# A minibinder against a putative aliphatic sulfonates-binding protein

The starting design is a 90-residue minibinder that lays a beta sheet against its target, a putative aliphatic sulfonates-binding protein from Gammaproteobacteria.

Target: MSNRFRPAWLLVLAALSTSALAKAPETVNIGYQKANIFALLKYRGTVDESLKKQGIAVRWVEFPAGPQMLEGLNVGSIDLAATGDAPPAFAQAAQADLVYLAHSPANPKTEAIVVPEQSAIHSVADLKGKRVGLNKGSDVNYLLVAALEKAGLSYKDITPVYLPPADARAAFQRGAIDAWVIWDPFLAEVETNAKARQIRNAEGLVPHYTFYLASRKFADTYPETAKQVVDELGKLSAWANSHQDEAVMLPTY

Starting binder: MRERVIVILRVIEVEPDDDDDDNIYELREVRSERKRISSESALELLKDLLKKYGIDDARVIRNDGRVVIIISAVNGKLRILHFLVREEEE

Co-folded model of the target and the binder:
């Protein structure tokens, strides 16, 4: 039973002739938020330039938060996404088929619970009986649960007010919520422009990674393009670490 | 008859990274399983996984009255342990 026959080699040659290496998309649709590294990647244009050399166009789609972005991933309006920890969990509970490509370093200082400057709320324990604004299913959901538990409280001790960041910002300004669980750049904005103060960030509670995700279809069909985008993220992260004199370049963007 | 559940299990680990030039950590799905088992066996499997990875907390997400257990844990190489339980559909 010697099977050194041509069929196996012919199949290998045929597979190489129809090569998946020739598979490149015409367009890569990339979801981004103001608070993640894809916003910085869009601004610098290095992914666009790299992919353009191969005839691949890049389309950037802005989302207000991770959960909304992953709905776009699930319905196929984007191919690649960057979110925190929680949104992929909610997407998979809703039967989305996504692929984890990579993650950032931990960035726990970039999400926090904030209150107005003059608020009597000084600790997480003081949130008992308060209205707490957050985007449902974002990483700040995990932060809030973890912070409450560490303070001896539970979710039923507060009134959660589920709002996307822009609506929550407005609600915070007019006093319709007592506290807001939020991430950068909204966190930095409200601290700067409304003198909000942090009562707790994620340090010591959750690492707050950014996860880089693909649809299963895109990852399986165009694995080399997916890898190329991940490699550009790595170069960008390395660049950002060596150029921190640019004050607006936060790790979690 | 004992109730059967569908368990969807995913385990995501960080790849070893010796590249000093980037701040990105590549991920590998090292386990991806869909099981139709009893609810008792699902609980036993979950307990075994929590023990194996040294996990002492868990985050639970409910969807449409079904229990979905999602564990975002960082321990050694582990980054994501998804343990999703849904009732068997007919």
């Amino acid at each position: 039973m010697s099977n050194r026959f041509r069929p196996a080699w012919l199949l290998v040659l045929a597979a190489l002739s129809t090569s998946a290496l020739a598979k490149a998309p015409e367009t890569v649709n990339i979801g981004y938020q103001k608070a993640n590294i894809f916003a910085l990647l869009k601004y610098r244009g290095t992914v666009d330039e790299s992919l353009k050399k191969q005839g691949i166009a890049v389309r950037w789609v802005e989302f207000p938060a991770g959960p909304q972005m992953l709905e776009g991933l699930n319905v196929g309006s984007i191919d690649l996404a960057a979110t925190g920890d929680a949104p992929p969990a909610f997407a998979q509970a809703a039967q989305a088929d996504l692929v984890y490509l990579a993650h950032s370093p931990a960035n726990p200082k970039t999400e926090a619970i904030v209150v107005p400057e003059q608020s009597a709320i000084h600790s997480v324990a003081d949130l008992k009986g308060k209205r707490v604004g957050l985007n449902k299913g974002s990483d700040v959901n995990y932060l809030l649960v973890a912070a409450l538990e560490k303070a001896g409280l539970s979710y039923k001790d507060i009134t959660p007010v589920y709002l996307p960041p822009a609506d929550a910002r407005a609600a915070f300004q007019r006093g319709a919520i007592d506290a807001w669980v939020i991430w950068d750049p909204f966190l930095a904005e409200v601290e700067t422009n409304a003198k909000a103060r942090q009562i707790r960030n994620a340090e010591g509670l959750v690492p707050h990674y950014t996860f880089y995700l693909a649809s299963r279809k895109f990852a399986d069909t165009y694995p080399e393009t997916a890898k190329q985008v991940v490699d550009e993220l790595g170069k960008l992260s390395a660049w950002a670490n060596s150029h921190q004199d640019e004050a607006v370049m936060l790790p979690t963007y | 008859m004992r109730e059967r559940v569908i368990v969807i299990l995913r385990v995501i680990e960080v790849e070893p990274d010796d590249d000093d030039d980037d701040n990105i950590y590549e991920l590998r799905e090292v386990r991806s399983e869909r099981k139709r088992i009893s609810s008792e066996s699902a609980l036993e499997l979950l307990k075994d996984l929590l023990k194996k990875y040294g996990i002492d907390d868990a985050r639970v997400i409910r969807n449409d009255g079904r229990v979905v257990i999602i564990i975002s844990a960082v321990n050694g190489k582990l980054r994501i342990l998804h343990f999703l339980v849904r009732e068997e559909e007919e």

All structures and binding effects here are computed predictions, and none has been measured.

The binder's second strand pairs with a target strand, backbone to backbone: Y25 with target H103, and L27 with target L101. Beside them, binder I24 rests against target A102, Y212, L233 and G234, while I12, I80 and H82 gather around target Y100. Each step makes a few swaps in the template, the best design so far, and is compared with it.

## The sheet face and the paired strand

We begin with D22->E, I70->P and R79->K. Binder D22 has no steady contact, I70 touches target A89, and R79 hydrogen-bonds to target H103 and leans on Y209. The variant ranks far lower, and no reliable pose emerges. Proline lacks a backbone NH and may disrupt its strand, though the swaps are not tested separately.

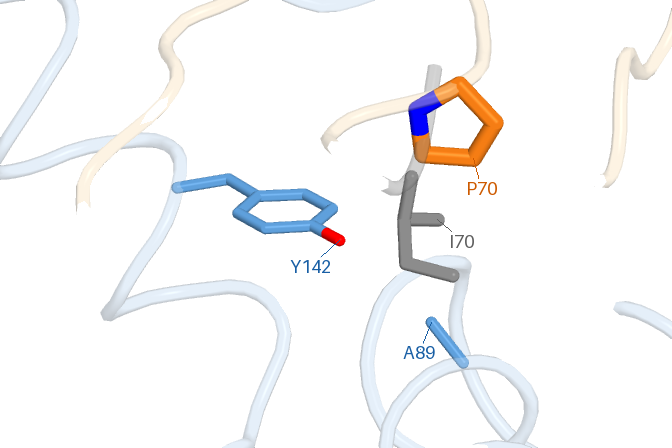
I70->P near target A89 and Y142, overlaid on the template's pose, with the old side chain gray, the new one orange and target residues blue. Dashes in these pictures mark polar contacts in a single prediction; the text goes by what most predictions agree on, which may be fewer bonds.

Step two, E26->G with E29->I, changes the glutamates that form salt bridges with target K227 and R216, respectively. This is predicted to impair binding greatly, and the binder's placement becomes uncertain. Neither replacement can form a salt bridge, and glycine may also loosen the paired strand.

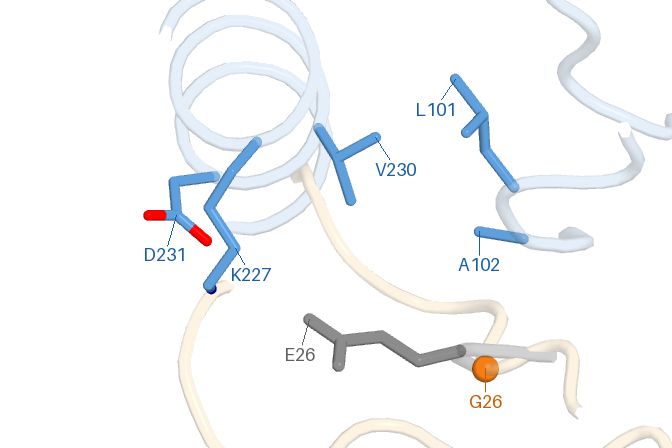
E26->G overlaid on the template's pose, with target L101, A102, K227, V230 and D231.

Next come I12->T and R79->Q, at the binder's contacts with target Y100 and with target H103 and Y209. The result is inferior by the score. Threonine only grazes Y100 and glutamine finds no steady partner, so weaker packing is a plausible cause.

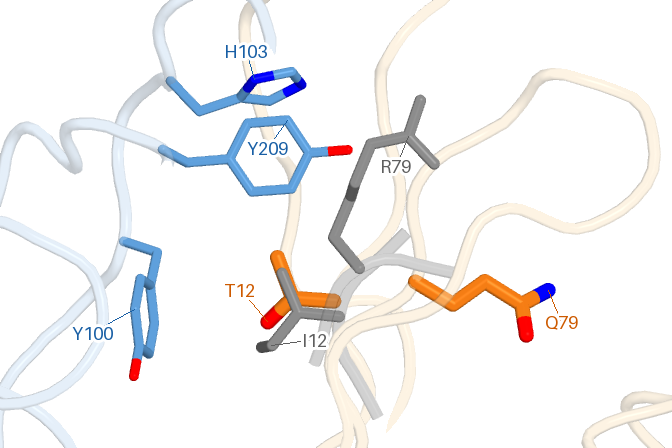
R79->Q and I12->T, with target Y100, H103 and Y209.

Step four combines I24->L, R59->A and I70->N. Binder I24 lies against the patch around target L233, R59 against target Y142, and I70 against target A89. The design ranks much lower, with no dependable pose. Reshaping one contact, shortening another and making the last polar may be too much at once.

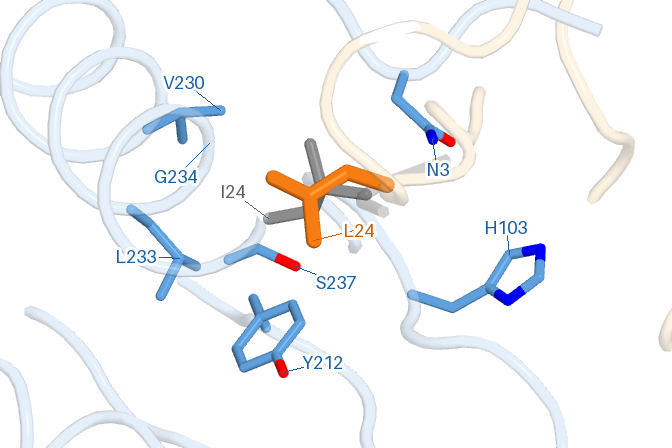
I24->L, with target residues including Y212, L233, G234 and S237.

## Around target Y142 and Y100

Now take R59->V and I61->M, where the old residues touch target Y142 and F90, respectively. The pair is predicted to impair binding. Methionine takes over the Y142 contact, but valine merely brushes target L205 and may be too short for this site.

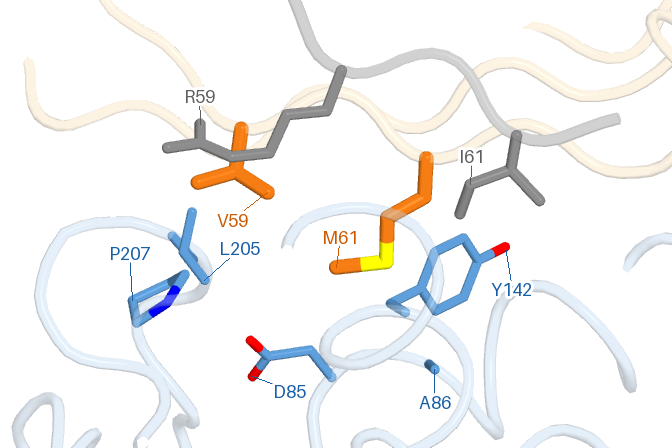
R59->V and I61->M, with target D85, A86, Y142, L205 and P207.

Step six brings E26->V, R59->H and L84->N. Binder E26 pairs with target K227 but also sits near the like-charged D231; R59 touches target Y142, and L84 target Q92. This design is superior by the score and becomes the template. Histidine packs against target Y142, V206 and P207, while V26 and N84 make only light contact. The ring may fit its site better, and valine suits a strand and removes a possible repulsion, but no swap can claim the gain alone.

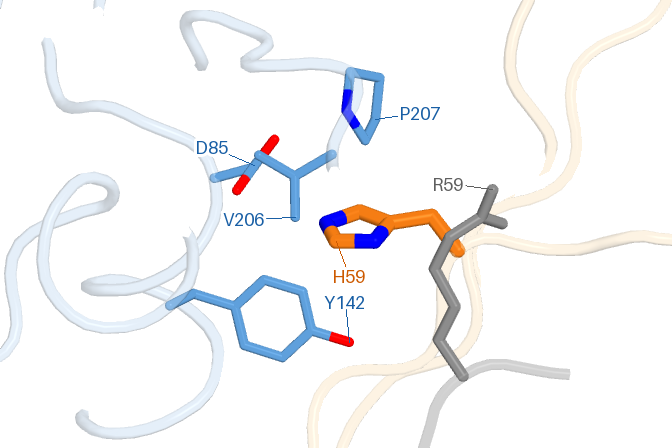
R59->H, with target D85, Y142, V206 and P207.

On this template we try I12->V, R62->D and L78->M. Binder I12 touches target Y100, and R62 has no steady partner. L78 now packs against target H103, Y209 and F211, with a backbone hydrogen bond to H103. The variant ranks lower. Valine still reaches Y100 and aspartate stays unengaged, but methionine loses leucine's contacts, which likely matters most.

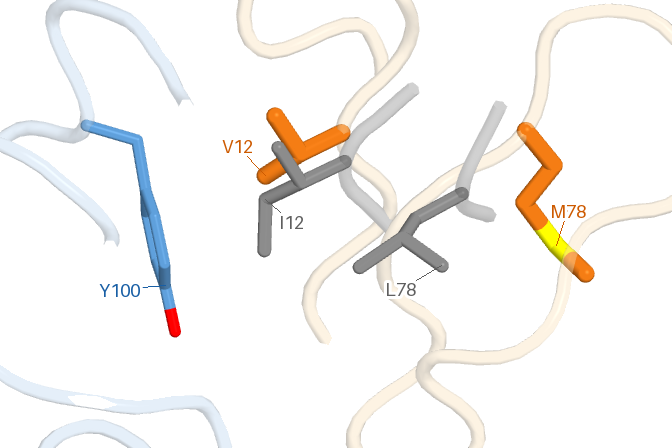
L78->M and I12->V, with target Y100.

Step eight is I12->Y, I24->H and N63->I. The old residues meet target Y100, the L233 patch and F90, respectively. Predicted binding is severely impaired. Y12 adds target V99 and I63 adds target A89, yet H24 touches only target V230 and G234, giving up Y212, L233 and S237. A polar ring probably suits that patch poorly.

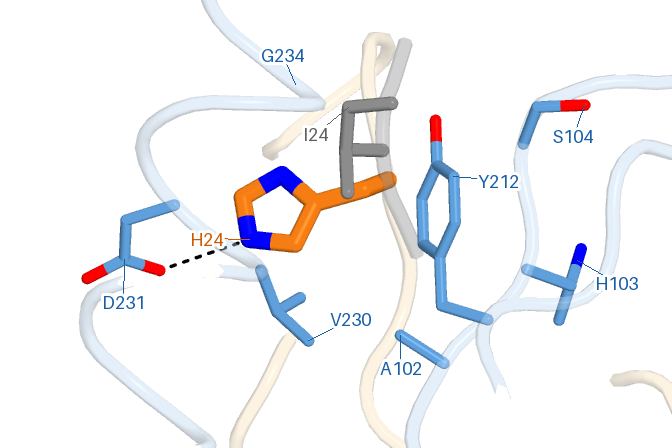
I24->H, with target residues including Y212, V230 and G234.

H59->R and H82->L follow. Binder H59 lies against target Y142, V206 and P207; H82 touches target Q92 and hydrogen-bonds to Y100. By the score, the variant is inferior. Arginine keeps only Y142, and leucine packs against target A89 and Q92 but cannot make the hydrogen bond. Either loss could be responsible.

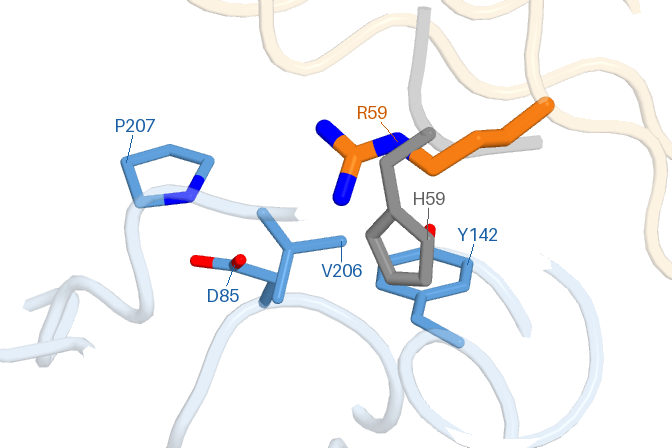
H59->R, with target D85, Y142, V206 and P207.

## The target helix around Q92 and the binder's loop

Step ten makes V67->S, at a position without steady contact, and I71->H, where isoleucine meets target Y209 and F211. It ranks below the template. Serine skims target A93, while histidine keeps F211 but trades Y209 for target D85. These aromatic rings may prefer a nonpolar neighbor.

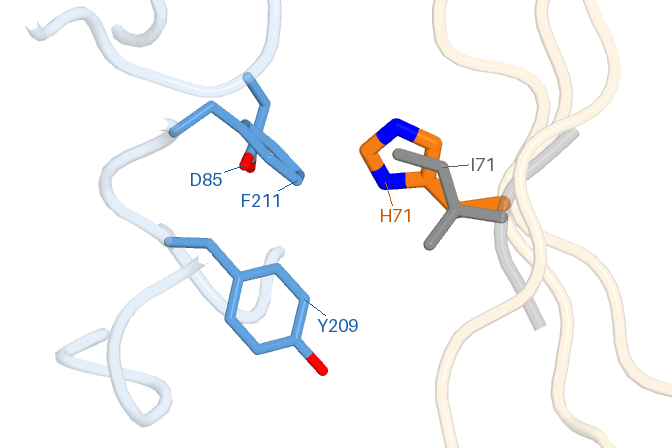
I71->H, with target D85, Y209 and F211.

Then we have D22->G and H82->N. Binder D22 now touches target G234 and makes a backbone hydrogen bond to S237; H82 sits against target Q92 and Y100. The pair is predicted to improve binding, and both swaps enter the template. Glycine keeps the S237 bond, and asparagine hydrogen-bonds to both Q92 and Y100. Elsewhere, binder R10 gains a salt bridge with target D97, and N84 bonds to the backbone of target Q92. The compact amide plausibly fits this polar spot better, though glycine's flexibility may contribute.

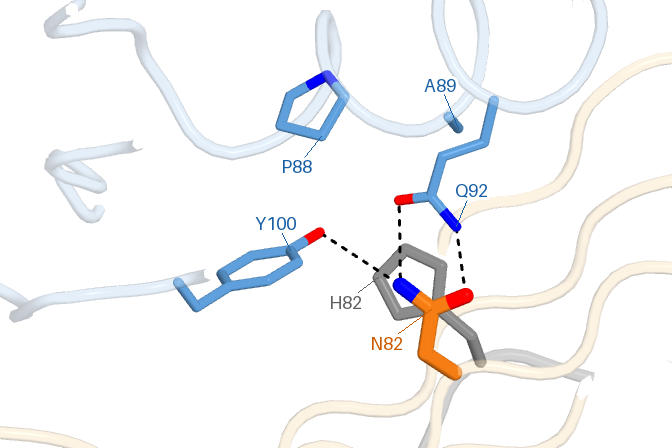
H82->N, with target P88, A89, Q92 and Y100.

Step twelve applies L27->V and N82->D. Binder L27 packs along target Y100 through H103, and N82 bonds to target Q92 and Y100. The design ranks far lower and yields no trustworthy pose. Valine has less reach, while aspartate introduces a charge and loses the amide's hydrogen-bond donor; both could hurt.

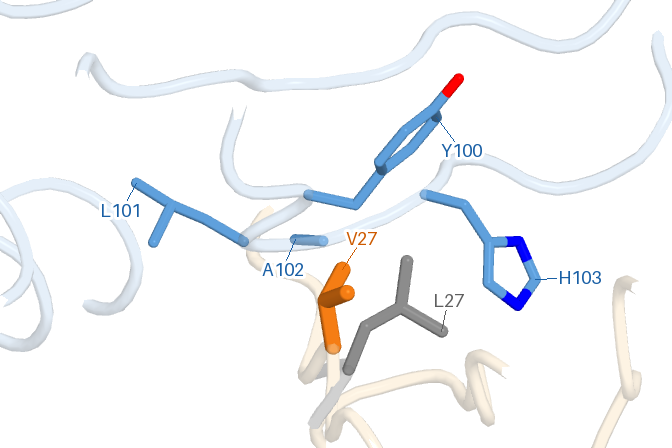
L27->V overlaid on the template's pose, with target Y100, L101, A102 and H103.

Next are N23->G, V67->S and I69->T. In this template, binder N23 touches target P105, V67 covers target A89, Q92 and A93, and I69 meets target P88 and A89. The outcome is markedly inferior by the score. Glycine and serine make only glancing contacts, and threonine keeps just A89. Thinner nonpolar cover over the target helix is a likely cause.

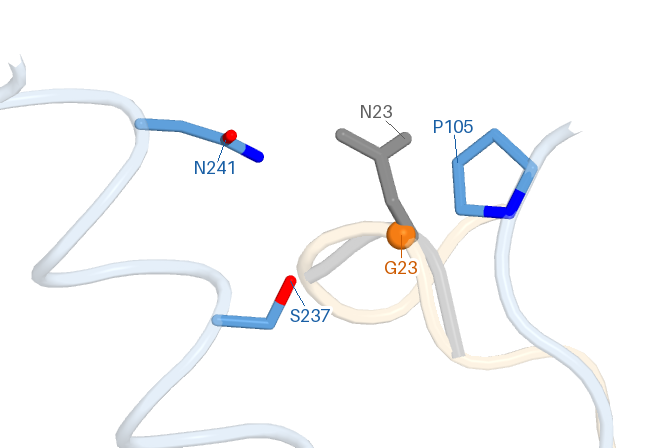
N23->G, with target P105, S237 and N241.

## The binder's strands

Step fourteen pairs V60->I with I70->L. Binder V60 hardly reaches target Y142, and I70 now has no steady contact. The swaps are predicted to impair binding. Isoleucine grazes target V145, and leucine packs against target D85, A86, A89 and Y142. The pose shifts, however, breaking the bonds of binder R10 to target D97 and G22 to target S237, which may outweigh the new packing.

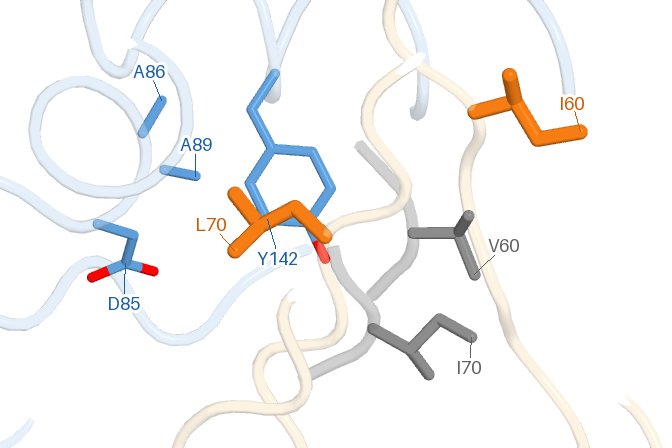
I70->L and V60->I, with target D85, A86, A89 and Y142.

Step fifteen makes L27->P, I69->N and L78->E. Binder L27 pairs with the backbone of target L101, I69 touches target P88 and A89, and L78 meets target H103, Y209 and F211. The variant ranks far lower. In a shifted pose, proline still packs but loses the backbone pairing, asparagine moves to target F90, and glutamate has no steady contact. Broken pairing and lost nonpolar contacts probably combine.

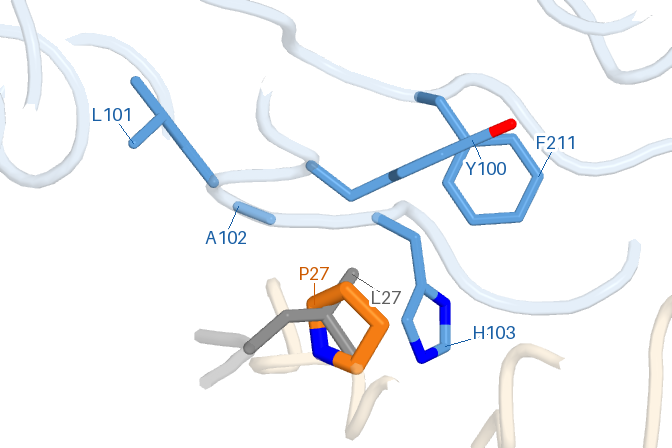
L27->P, with target Y100, L101, A102, H103 and F211.

## What this target wants

The best design comes from step eleven and carries D22->G, E26->V, R59->H, H82->N and L84->N. It ranks far higher than the start, and its interface is predicted with confidence.

Final binder: MRERVIVILRVIEVEPDDDDDGNIYVLREVRSERKRISSESALELLKDLLKKYGIDDAHVIRNDGRVVIIISAVNGKLRILNFNVREEEE

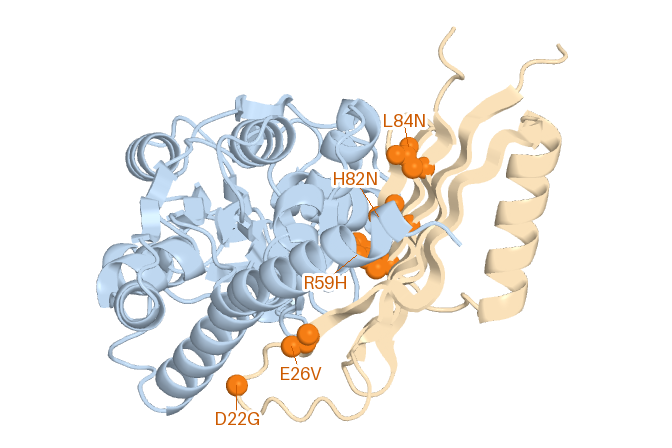
The final complex, with the target pale blue, the binder pale orange and side chains that differ from the start as orange spheres.

Since swaps always come in groups, advice on single positions is inference. The predictions favor an intact paired strand, with binder Y25 and L27 bonded to the backbone of target H103 and L101. Around it they favor aliphatic side chains: I24 on the target's L233 patch, I12 and I80 on target Y100, I71 and L78 on target Y209 and F211, and V67 and I69 on the helix around target A89.

Polar groups do well where they have partners: binder H59 bonding to target D85 beside V206 and P207, a neutral amide at binder 82 for target Q92 and Y100, and binder R10 and E29 opposite target D97 and R216. The predictions argue against proline or glycine within the strands, smaller or polar residues at the nonpolar contacts, a charge at binder 82, and extra packing that displaces the pose.